Student: How does a binder grip a site of loops and strands where arginines, serines and bare backbone lie among greasy side chains, and water competes for every hydrogen bond? The target is a peptidase S24/S26A/S26B/S26C domain-containing protein from Actinomycetota.

Its sequence: MGALDAVAARVAAGSTVEFRPRGSSMVPLIRSGDPVTVAPADPAALQVGDIVLARVAGTTYLHLVSAVDHPHRRVQISNNRGRVNGWTGHSRVYGICLTVAGRPRPRTAGKQRPP

The starting minibinder, 93 residues long: SREENRRELREALRFLRRELRRTRRLLRRYQRRQRRRRRRGPSPPEEESDEQSIKFLKGRFEDLKKSISEIVFALRNGIPLDAEYYILKFDAI

Modelled complex:
């Protein structure tokens, strides 16, 4: 999809962007049409569970960080339906999702929650 | 209904065919870039290698072809399928 490329260009240029993505690959974290806010990311500060705007092999995704590999300066990108998109370098992580539907995303990545 | 499912499958098919064309264009772009870079020397170490990207795109291309074939077969034979399953394999959001 090229739909996220324009947002990614704006965020890579330093803008914080609000938009309403269409799709269900991030349900229930993002529902189709939810307003989301994406701001420039510090890739060195990324944690598992962050939602990022990142490019993997030419496709821009708004998906989860499912793993981090800071020594090699890369993160693994996955949807919320169990599909891994792949690893991508820090230079290809453009943004981090700050809010969904007007609510801030909690930074709870790295904390274990018992079942 | 069967009519509603057929409509959903046709919509999924249009999406997957669009994705197949886009994946082919990306694959050819990365293959050309790889050939140019080999003539100029190796890429910087911090960049994702063209080999890794090409491998990913080839896999995505084959997965799209297989998915399209499954939907075409189902439409031809009146078999209902979960159209959303196919879309979610390739969605960026």
């Amino acid at each position: 999809m090229g739909a996220l490329d324009a947002v990614a260009a704006r965020v890579a240029a330093g803008s914080t962007v609000e938009f309403r993505p269409r799709g269900s690959s991030m349900v229930p974290l993002i529902r189709s049409g939810d307003p989301v806010t994406v701001a420039p990311a510090d890739p060195a500060a990324l944690q598992v569970g962050d939602i990022v705007l990142a490019r993997v092999a030419g496709t821009t995704y708004l998906h989860l960080v499912s793993a981090v590999d800071h020594p090699h300066r890369r993160v693994q990108i996955s949807n919320n339906r169990g599909r891994v998109n792949g690893w991508t370098g820090h230079s290809r992580v453009y943004g981090i999702c700050l809010t969904v539907a007007g609510r801030p995303r909690p930074r709870t990545a790295g904390k274990q929650r018992p079942p | 209904s069967r009519e509603e499912n057929r409509r959903e499958l046709r919509e999924a098919l249009r999406f997957l065919r669009r994705e197949l064309r886009r994946t082919r264009r990306l694959l050819r772009r990365y293959q050309r870039r790889q050939r140019r870079r080999r003539r100029r020397g190796p890429s910087p170490p911090e960049e994702e290698s063209d080999e890794q990207s090409i491998k990913f795109l080839k896999g995505r291309f084959e997965d799209l072809k297989k998915s399209i074939s499954e939907i075409v077969f189902a439409l031809r034979n009146g078999i209902p399928l979960d159209a959303e399953y196919y879309i979610l394999k390739f969605d960026a959001i």

Tutor: All structures and binding effects here are computed estimates, with nothing measured. The binder meets the target with three helices and a short C-terminal tail. Each round mutates the parent sequence, meaning the best binder so far, and is judged against it.

Student: Would R22P/L26H/L88R likely compromise the binder's hold?

Tutor: Yes, likely severely, so the parent sequence stays. In helix 1, Arg22 hydrogen-bonds to target Thr59 and Leu26 rests on target Gly58, while Leu88 in helix 3 lies against target Ser24, Ser25 and Arg81. The variant cannot be placed reliably, so its contacts are unknown. Proline may disrupt helix 1, but any of the mutations could be responsible.

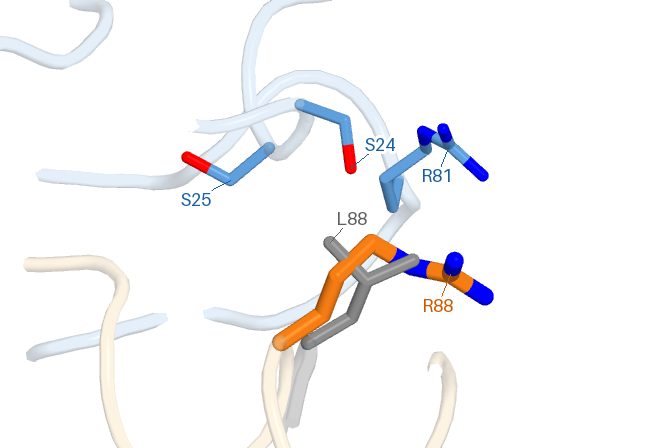
L88R overlaid on the earlier pose near target Ser24, Ser25 and Arg81, with the old side chain gray, the new one orange and the target's residues blue. Here and below, any dashes link polar atoms that lie close in one sampled model; the text goes by what most predictions agree on, which may be fewer bonds.

Student: Is F56T an upgrade or a downgrade?

Tutor: A predicted upgrade, and it is carried forward. Both side chains touch target Ala57 from helix 2. Elsewhere, binder Arg60 gains a hydrogen bond to target Tyr61, and the terminal Ile93 reaches target Leu4 and pairs backbones with target Ser25. Removing the bulky ring may let the binder settle better.

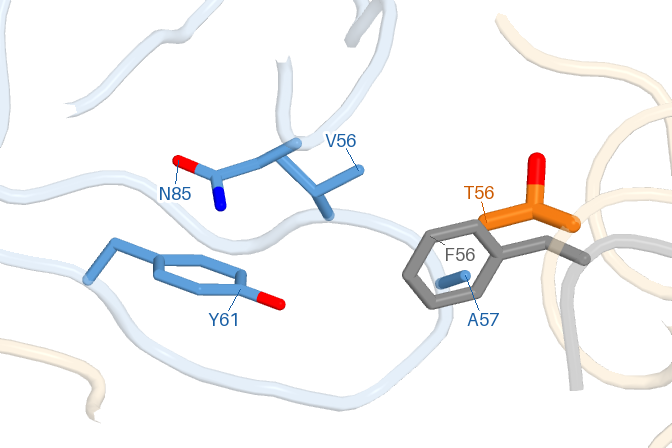
F56T beside target Val56, Ala57, Tyr61 and Asn85.

Student: What does S53D/I54V/A92P do to binding?

Tutor: It is predicted to strengthen binding, and all three are kept. In helix 2, Asp53 stays on target Ala57 and adds a salt bridge to target Arg92, while position 54 makes no lasting contact either way. In the tail, Pro92 retains alanine's backbone bonds to target Leu62 and His63 and also touches target Leu4. Charge pairing or a stiffer tail could explain the gain.

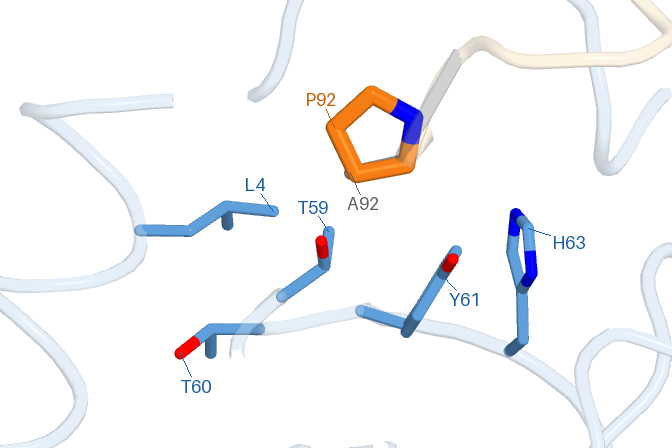
A92P near target Leu4, Tyr61 and His63.

Student: Would D53M/L57R/D63E loosen the hold?

Tutor: Yes, probably by a lot, and it is dropped. In the parent sequence, these helix 2 positions supply Asp53's salt bridge to target Arg92, Leu57's contact with target Ala57 and Asp63's salt bridge to target Arg83. No dependable arrangement emerges for the variant. Losing an acid and adding an arginine plausibly suits this positive surface poorly.

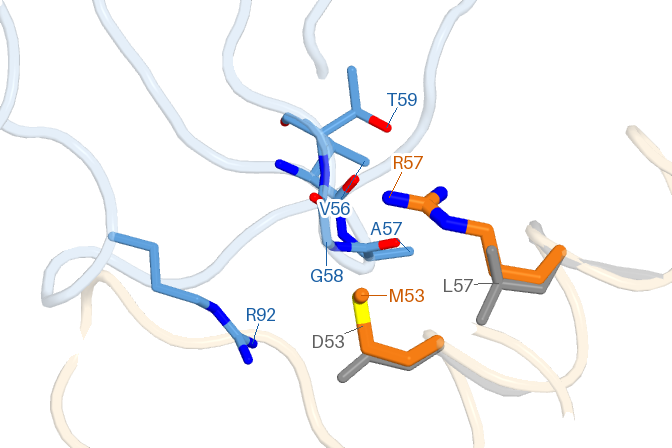
L57R and D53M overlaid on the earlier pose near target Ala57, Thr59 and Arg92.

Student: Is E84N/L88S/K89Q/F90Y a step up or down?

Tutor: A step up in the prediction, so these helix 3 mutations join the parent sequence. Asn84 hydrogen-bonds to target Ser24 and Arg81, where glutamate only grazed the serine. Ser88 keeps leucine's contacts with target Ser25 and Arg81. Gln89 removes a positive charge beside target Arg83 and bonds to the backbone of target Arg81, and Tyr90 leans on target Arg83 more than phenylalanine did. Less repulsion and more hydrogen bonding may both contribute.

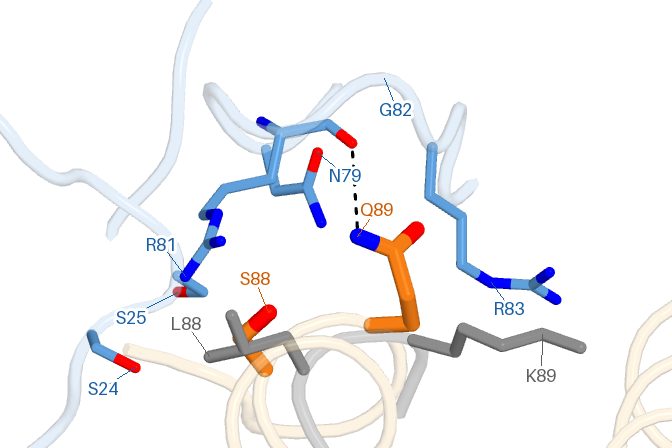
L88S and K89Q among target Ser24, Ser25, Arg81 and Arg83.

Student: How does Y30W/Q89W/P92L affect binding?

Tutor: Predicted binding weakens sharply, so nothing is kept. In helix 1, Trp30 lacks tyrosine's hydrogen bond to the backbone of target Gly58, and Trp89 likewise loses glutamine's bond to target Arg81. Leu92 preserves proline's contacts, though binder Ile93 leaves target Met26. The large rings may be poor substitutes for well-placed polar groups.

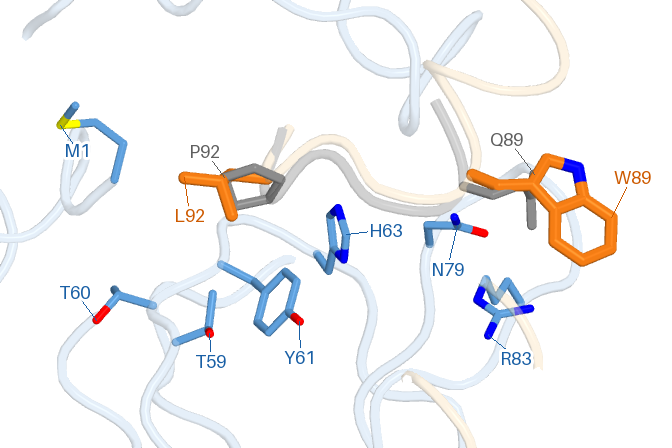
P92L and Q89W with target Tyr61, His63, Asn79 and Arg83.

Student: Would D53V/Y85F/Y90R/I93A compromise the grip?

Tutor: Yes, likely badly, and it is set aside. Ile93 nestles among target Leu4, Pro21, Met26, Ile30 and Leu62, and alanine gives up all that packing. Arg90 brings a like charge to target Arg83. Val53 still touches target Ala57, while Phe85 loses a faint contact with target Arg81. The emptied hydrophobic pocket and the repulsion are the likeliest causes, though neither is isolated.

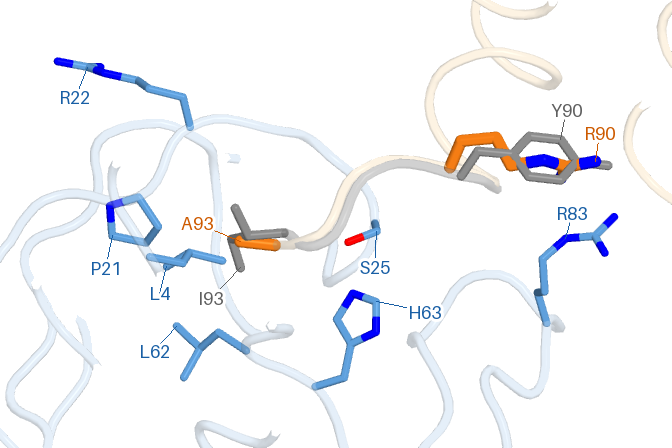
I93A and Y90R with target Leu4, Pro21, Leu62 and Arg83.

Student: Is T56F/Q89K/P92A an upgrade or a downgrade?

Tutor: A large predicted downgrade, so the parent sequence stands. Each mutation restores a starting residue. Lys89 puts positive charge back beside target Arg83 and loses the bond to target Arg81. Phe56 adds contact with target Asn85, but has already fared worse than threonine, and Ala92 keeps proline's contacts. That casts suspicion on positions 56 and 89.

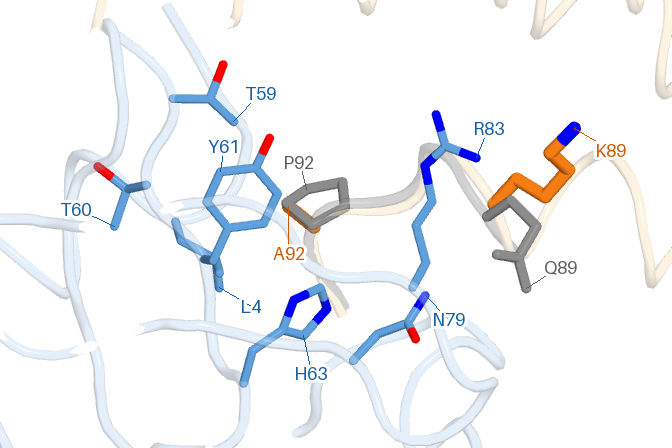
P92A and Q89K near target Tyr61, His63, Asn79 and Arg83.

Student: What does L26D/S49V/D63L do to binding?

Tutor: It greatly weakens modelled binding and is discarded. Leu63 still lies against target Arg83 but cannot form aspartate's salt bridge. Asp26 loses leucine's light touch on target Ala57 and Thr59, and position 49 in helix 2 only skims target Arg92 either way. The broken charge pair is a reasonable, unproven explanation.

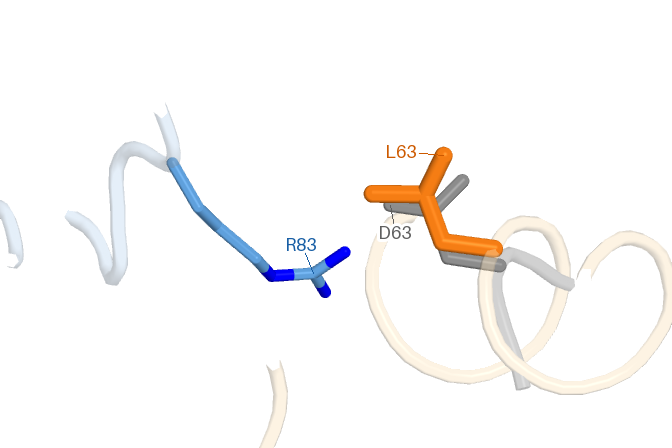
D63L beside target Arg83.

Student: Would L57R alone compromise the hold?

Tutor: Yes, likely severely, so leucine stays. Arginine keeps the contact with target Ala57 and even adds hydrogen bonds to that residue's backbone and to target Thr59. Presumably these do not repay the cost of pulling a charged group out of water into a spot that suits leucine. This mutation may also account for much of the D53M/L57R/D63E result.

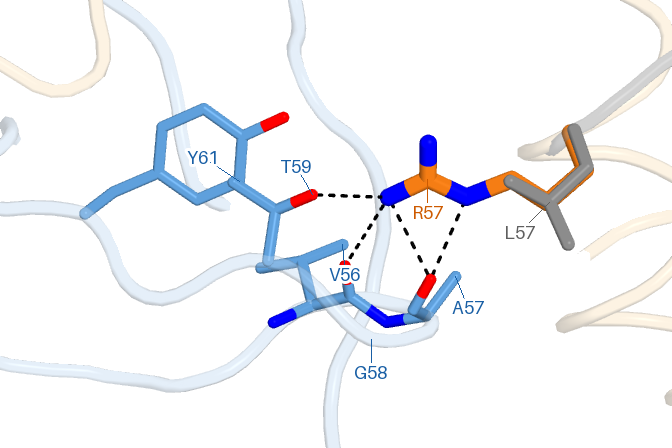
L57R near target Ala57, Gly58, Thr59 and Tyr61.

Student: Does S88Y/Q89K move the design up or down?

Tutor: Far down, by prediction, and it is dropped. Tyr88 keeps serine's contacts and adds a backbone bond to target Asn79. Lys89 loses glutamine's hydrogen bonds to target Arg81 and Arg83 and sets its charge near the latter, while binder Asn84 lets go of target Ser24. Lysine again looks unfavorable, though tyrosine's bulk may contribute.

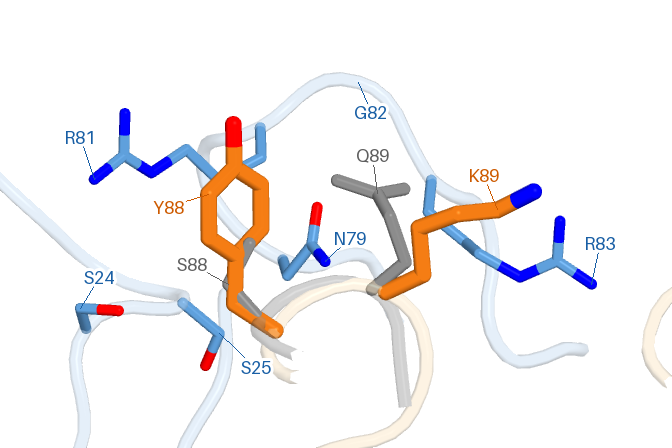
S88Y and Q89K among target Ser25, Asn79, Arg81 and Arg83.

Student: What does Y90F/P92A do to binding?

Tutor: Nothing notable; predicted binding holds steady, and the parent sequence is retained. Phe90 still rests on target Arg83, and Ala92 keeps the contact with target Tyr61 and the backbone bonds to target Leu62 and His63. Neither the hydroxyl nor the proline ring seems essential.

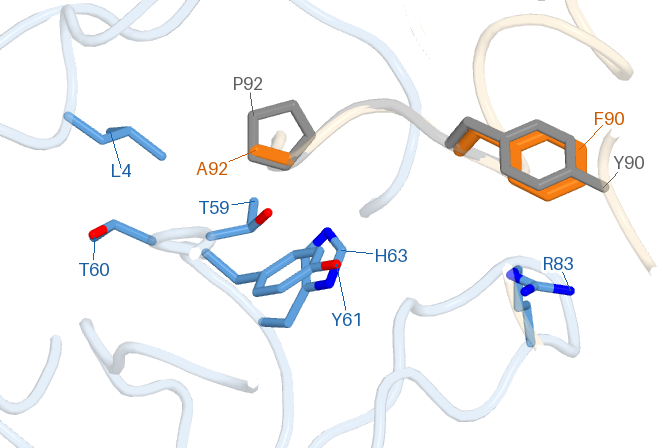
P92A and Y90F with target Tyr61, His63 and Arg83.

Student: Would N84T loosen the grip?

Tutor: Unlikely; the grip probably stays the same, and Asn84 remains. Threonine merely brushes target Ser24, giving up asparagine's hydrogen bonds to it and to target Arg81. Those bonds may be worth little more than the bonds to water that replace them.

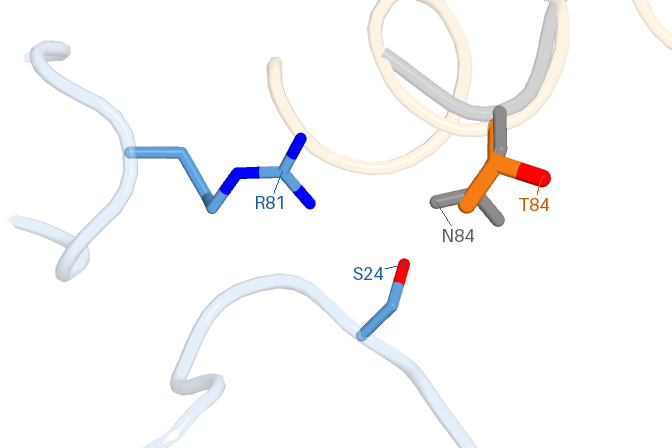
N84T beside target Ser24 and Arg81.

Student: Is R60T an upgrade or a downgrade?

Tutor: Neither; it is a predicted sideways move and is not adopted. Arg60 in helix 2 hydrogen-bonds to target Tyr61 but sits near the like charge of target Arg83. Threonine bonds to that arginine instead, so the losses and gains may cancel.

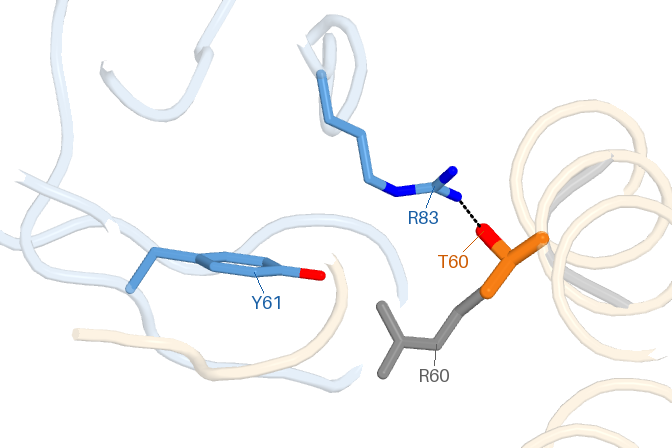
R60T with target Tyr61 and Arg83.

Student: How does D53N/Y85Q/Q89F/I93V affect binding?

Tutor: Binding is expected to hold steady, leaving the parent sequence in place. Val93 keeps the backbone bonds and still reaches target Leu4, Pro21 and Leu62, though no longer Met26 or Ile30. Phe89 trades glutamine's hydrogen bonds for packing on target Arg81 and a backbone bond to target Asn79. Asn53 stays on target Ala57, and Gln85 has no stable partner. A smaller branched residue at 93 and an uncharged ring at 89 seem tolerable in this combination.

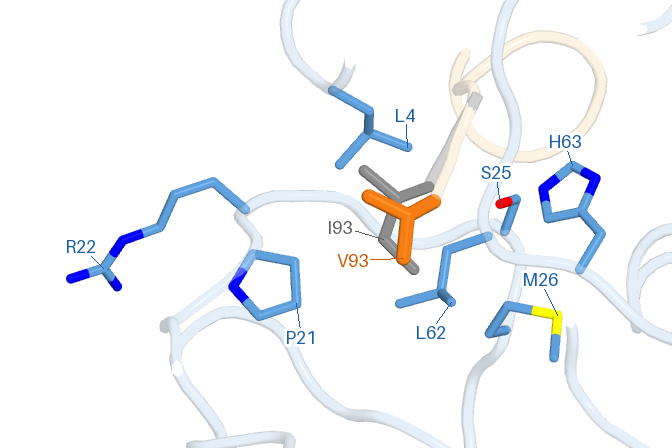
I93V among target Leu4, Pro21, Met26 and Leu62.

Student: Would S49E/D91E compromise the hold?

Tutor: Unlikely; the hold would probably tighten, and both mutations are kept. Glu49 forms a salt bridge with target Arg92, which serine hardly reached. In the tail, Glu91 hydrogen-bonds to the backbone of target Ser24, where aspartate made only glancing contacts nearby. Longer reach may help at either position.

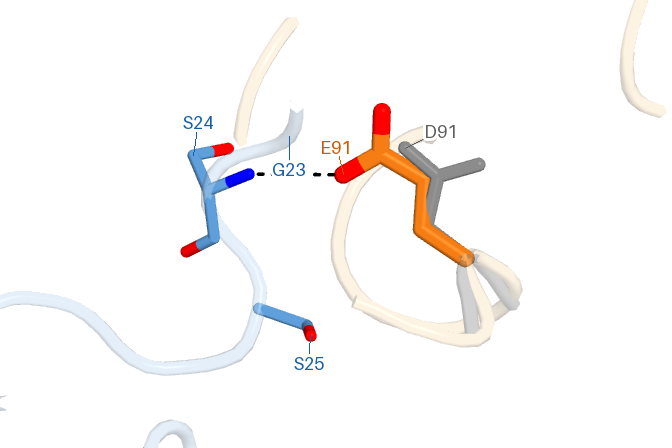
D91E beside target Gly23, Ser24 and Ser25.

Student: Is R33V/S88E a step up or down?

Tutor: A large predicted step down, so it is dropped. Val33 removes a helix 1 charge near target Arg92, and Glu88 replaces serine's hydrogen bond to target Arg81 with a salt bridge. Both look helpful, so the local contacts do not explain the result. Losses elsewhere may matter: binder Tyr30 and Asn84 lose their bonds to target Gly58 and Arg81, and binder Ile93 leaves target Ile30.

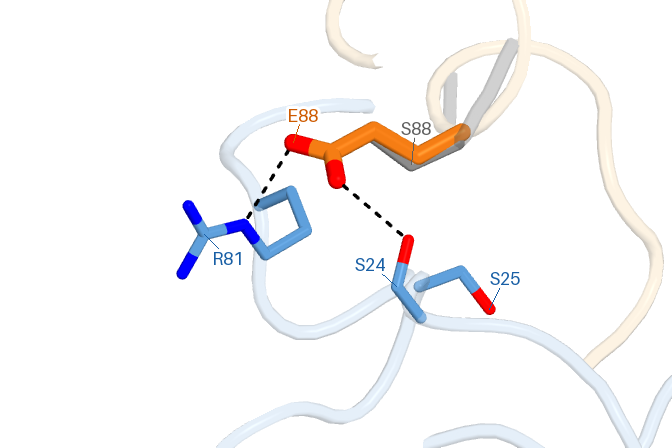
S88E near target Ser24, Ser25 and Arg81.

Student: What does Y30W/D53V/I93T do to binding?

Tutor: It weakens predicted binding and is not kept. Trp30 loses tyrosine's contacts with target Ala57 and Gly58, and Val53 forfeits the salt bridge to target Arg92. Thr93 gains a hydrogen bond to the backbone of target Arg22 but withdraws from target Met26, Ile30 and Leu62. Any of these losses could contribute.

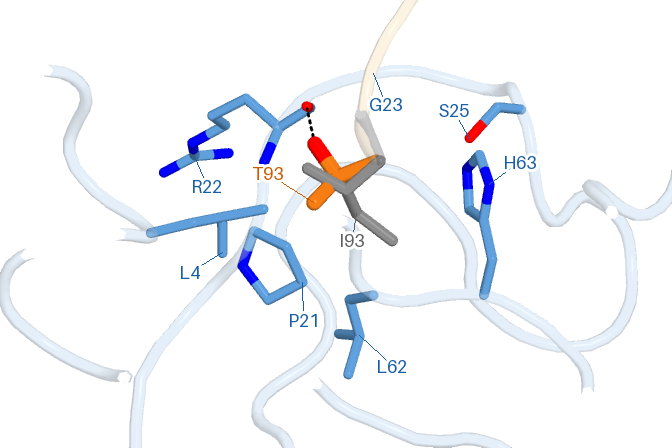
I93T among target Leu4, Pro21, Arg22 and Leu62.

Student: Which design comes out best overall?

Tutor: The one carrying S49E/S53D/I54V/F56T/E84N/L88S/K89Q/F90Y/D91E/A92P. It is predicted to bind far better than the start, and its interface is modelled with confidence.

Its sequence: SREENRRELREALRFLRRELRRTRRLLRRYQRRQRRRRRRGPSPPEEEEDEQDVKTLKGRFEDLKKSISEIVFALRNGIPLDANYYISQYEPI

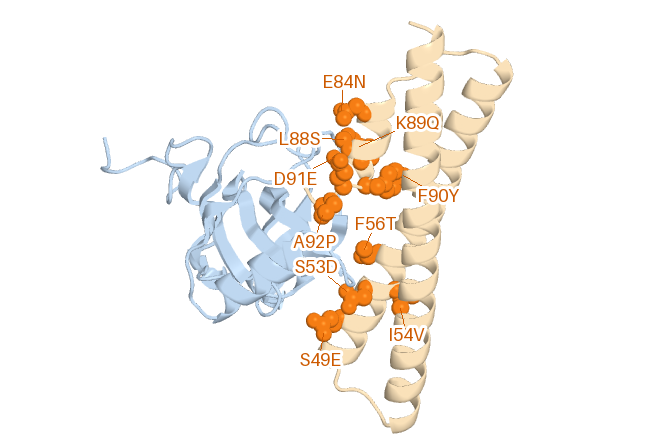
The whole final complex, with the target pale blue, the binder pale orange and the side chains that differ from the start as orange spheres.

Student: So what does this target want from a binder?

Tutor: The predictions favor a tail whose backbone bonds to target Ser24, Ser25, Leu62 and His63, ending in a branched hydrophobic residue at 93. Isoleucine fills that pocket most fully and valine seems tolerated, whereas alanine and threonine appear only in poorer combinations. Proline or alanine serves at 92.

Around target Ala57 and Gly58, they favor binder Tyr30, a compact Thr56 and a nonpolar Leu57, the latter two supported by single mutations. They also favor acids at 49 and 53 facing target Arg92, Asp63 facing target Arg83, and Glu91 reaching target Ser24. In helix 3, they lean toward a small Ser88, an uncharged residue such as glutamine at 89 and an aromatic ring at 90. These preferences come from grouped mutations and are less certain. Binder positions 60 and 84 each accept threonine.

The predictions argue most directly against arginine at 57 and phenylalanine at 56, and more tentatively against positive charge at 89 or 90 and tryptophan at 30 or 89. Even an acid beside a target arginine needs checking, since Glu88 gains its salt bridge in a variant predicted to bind far worse.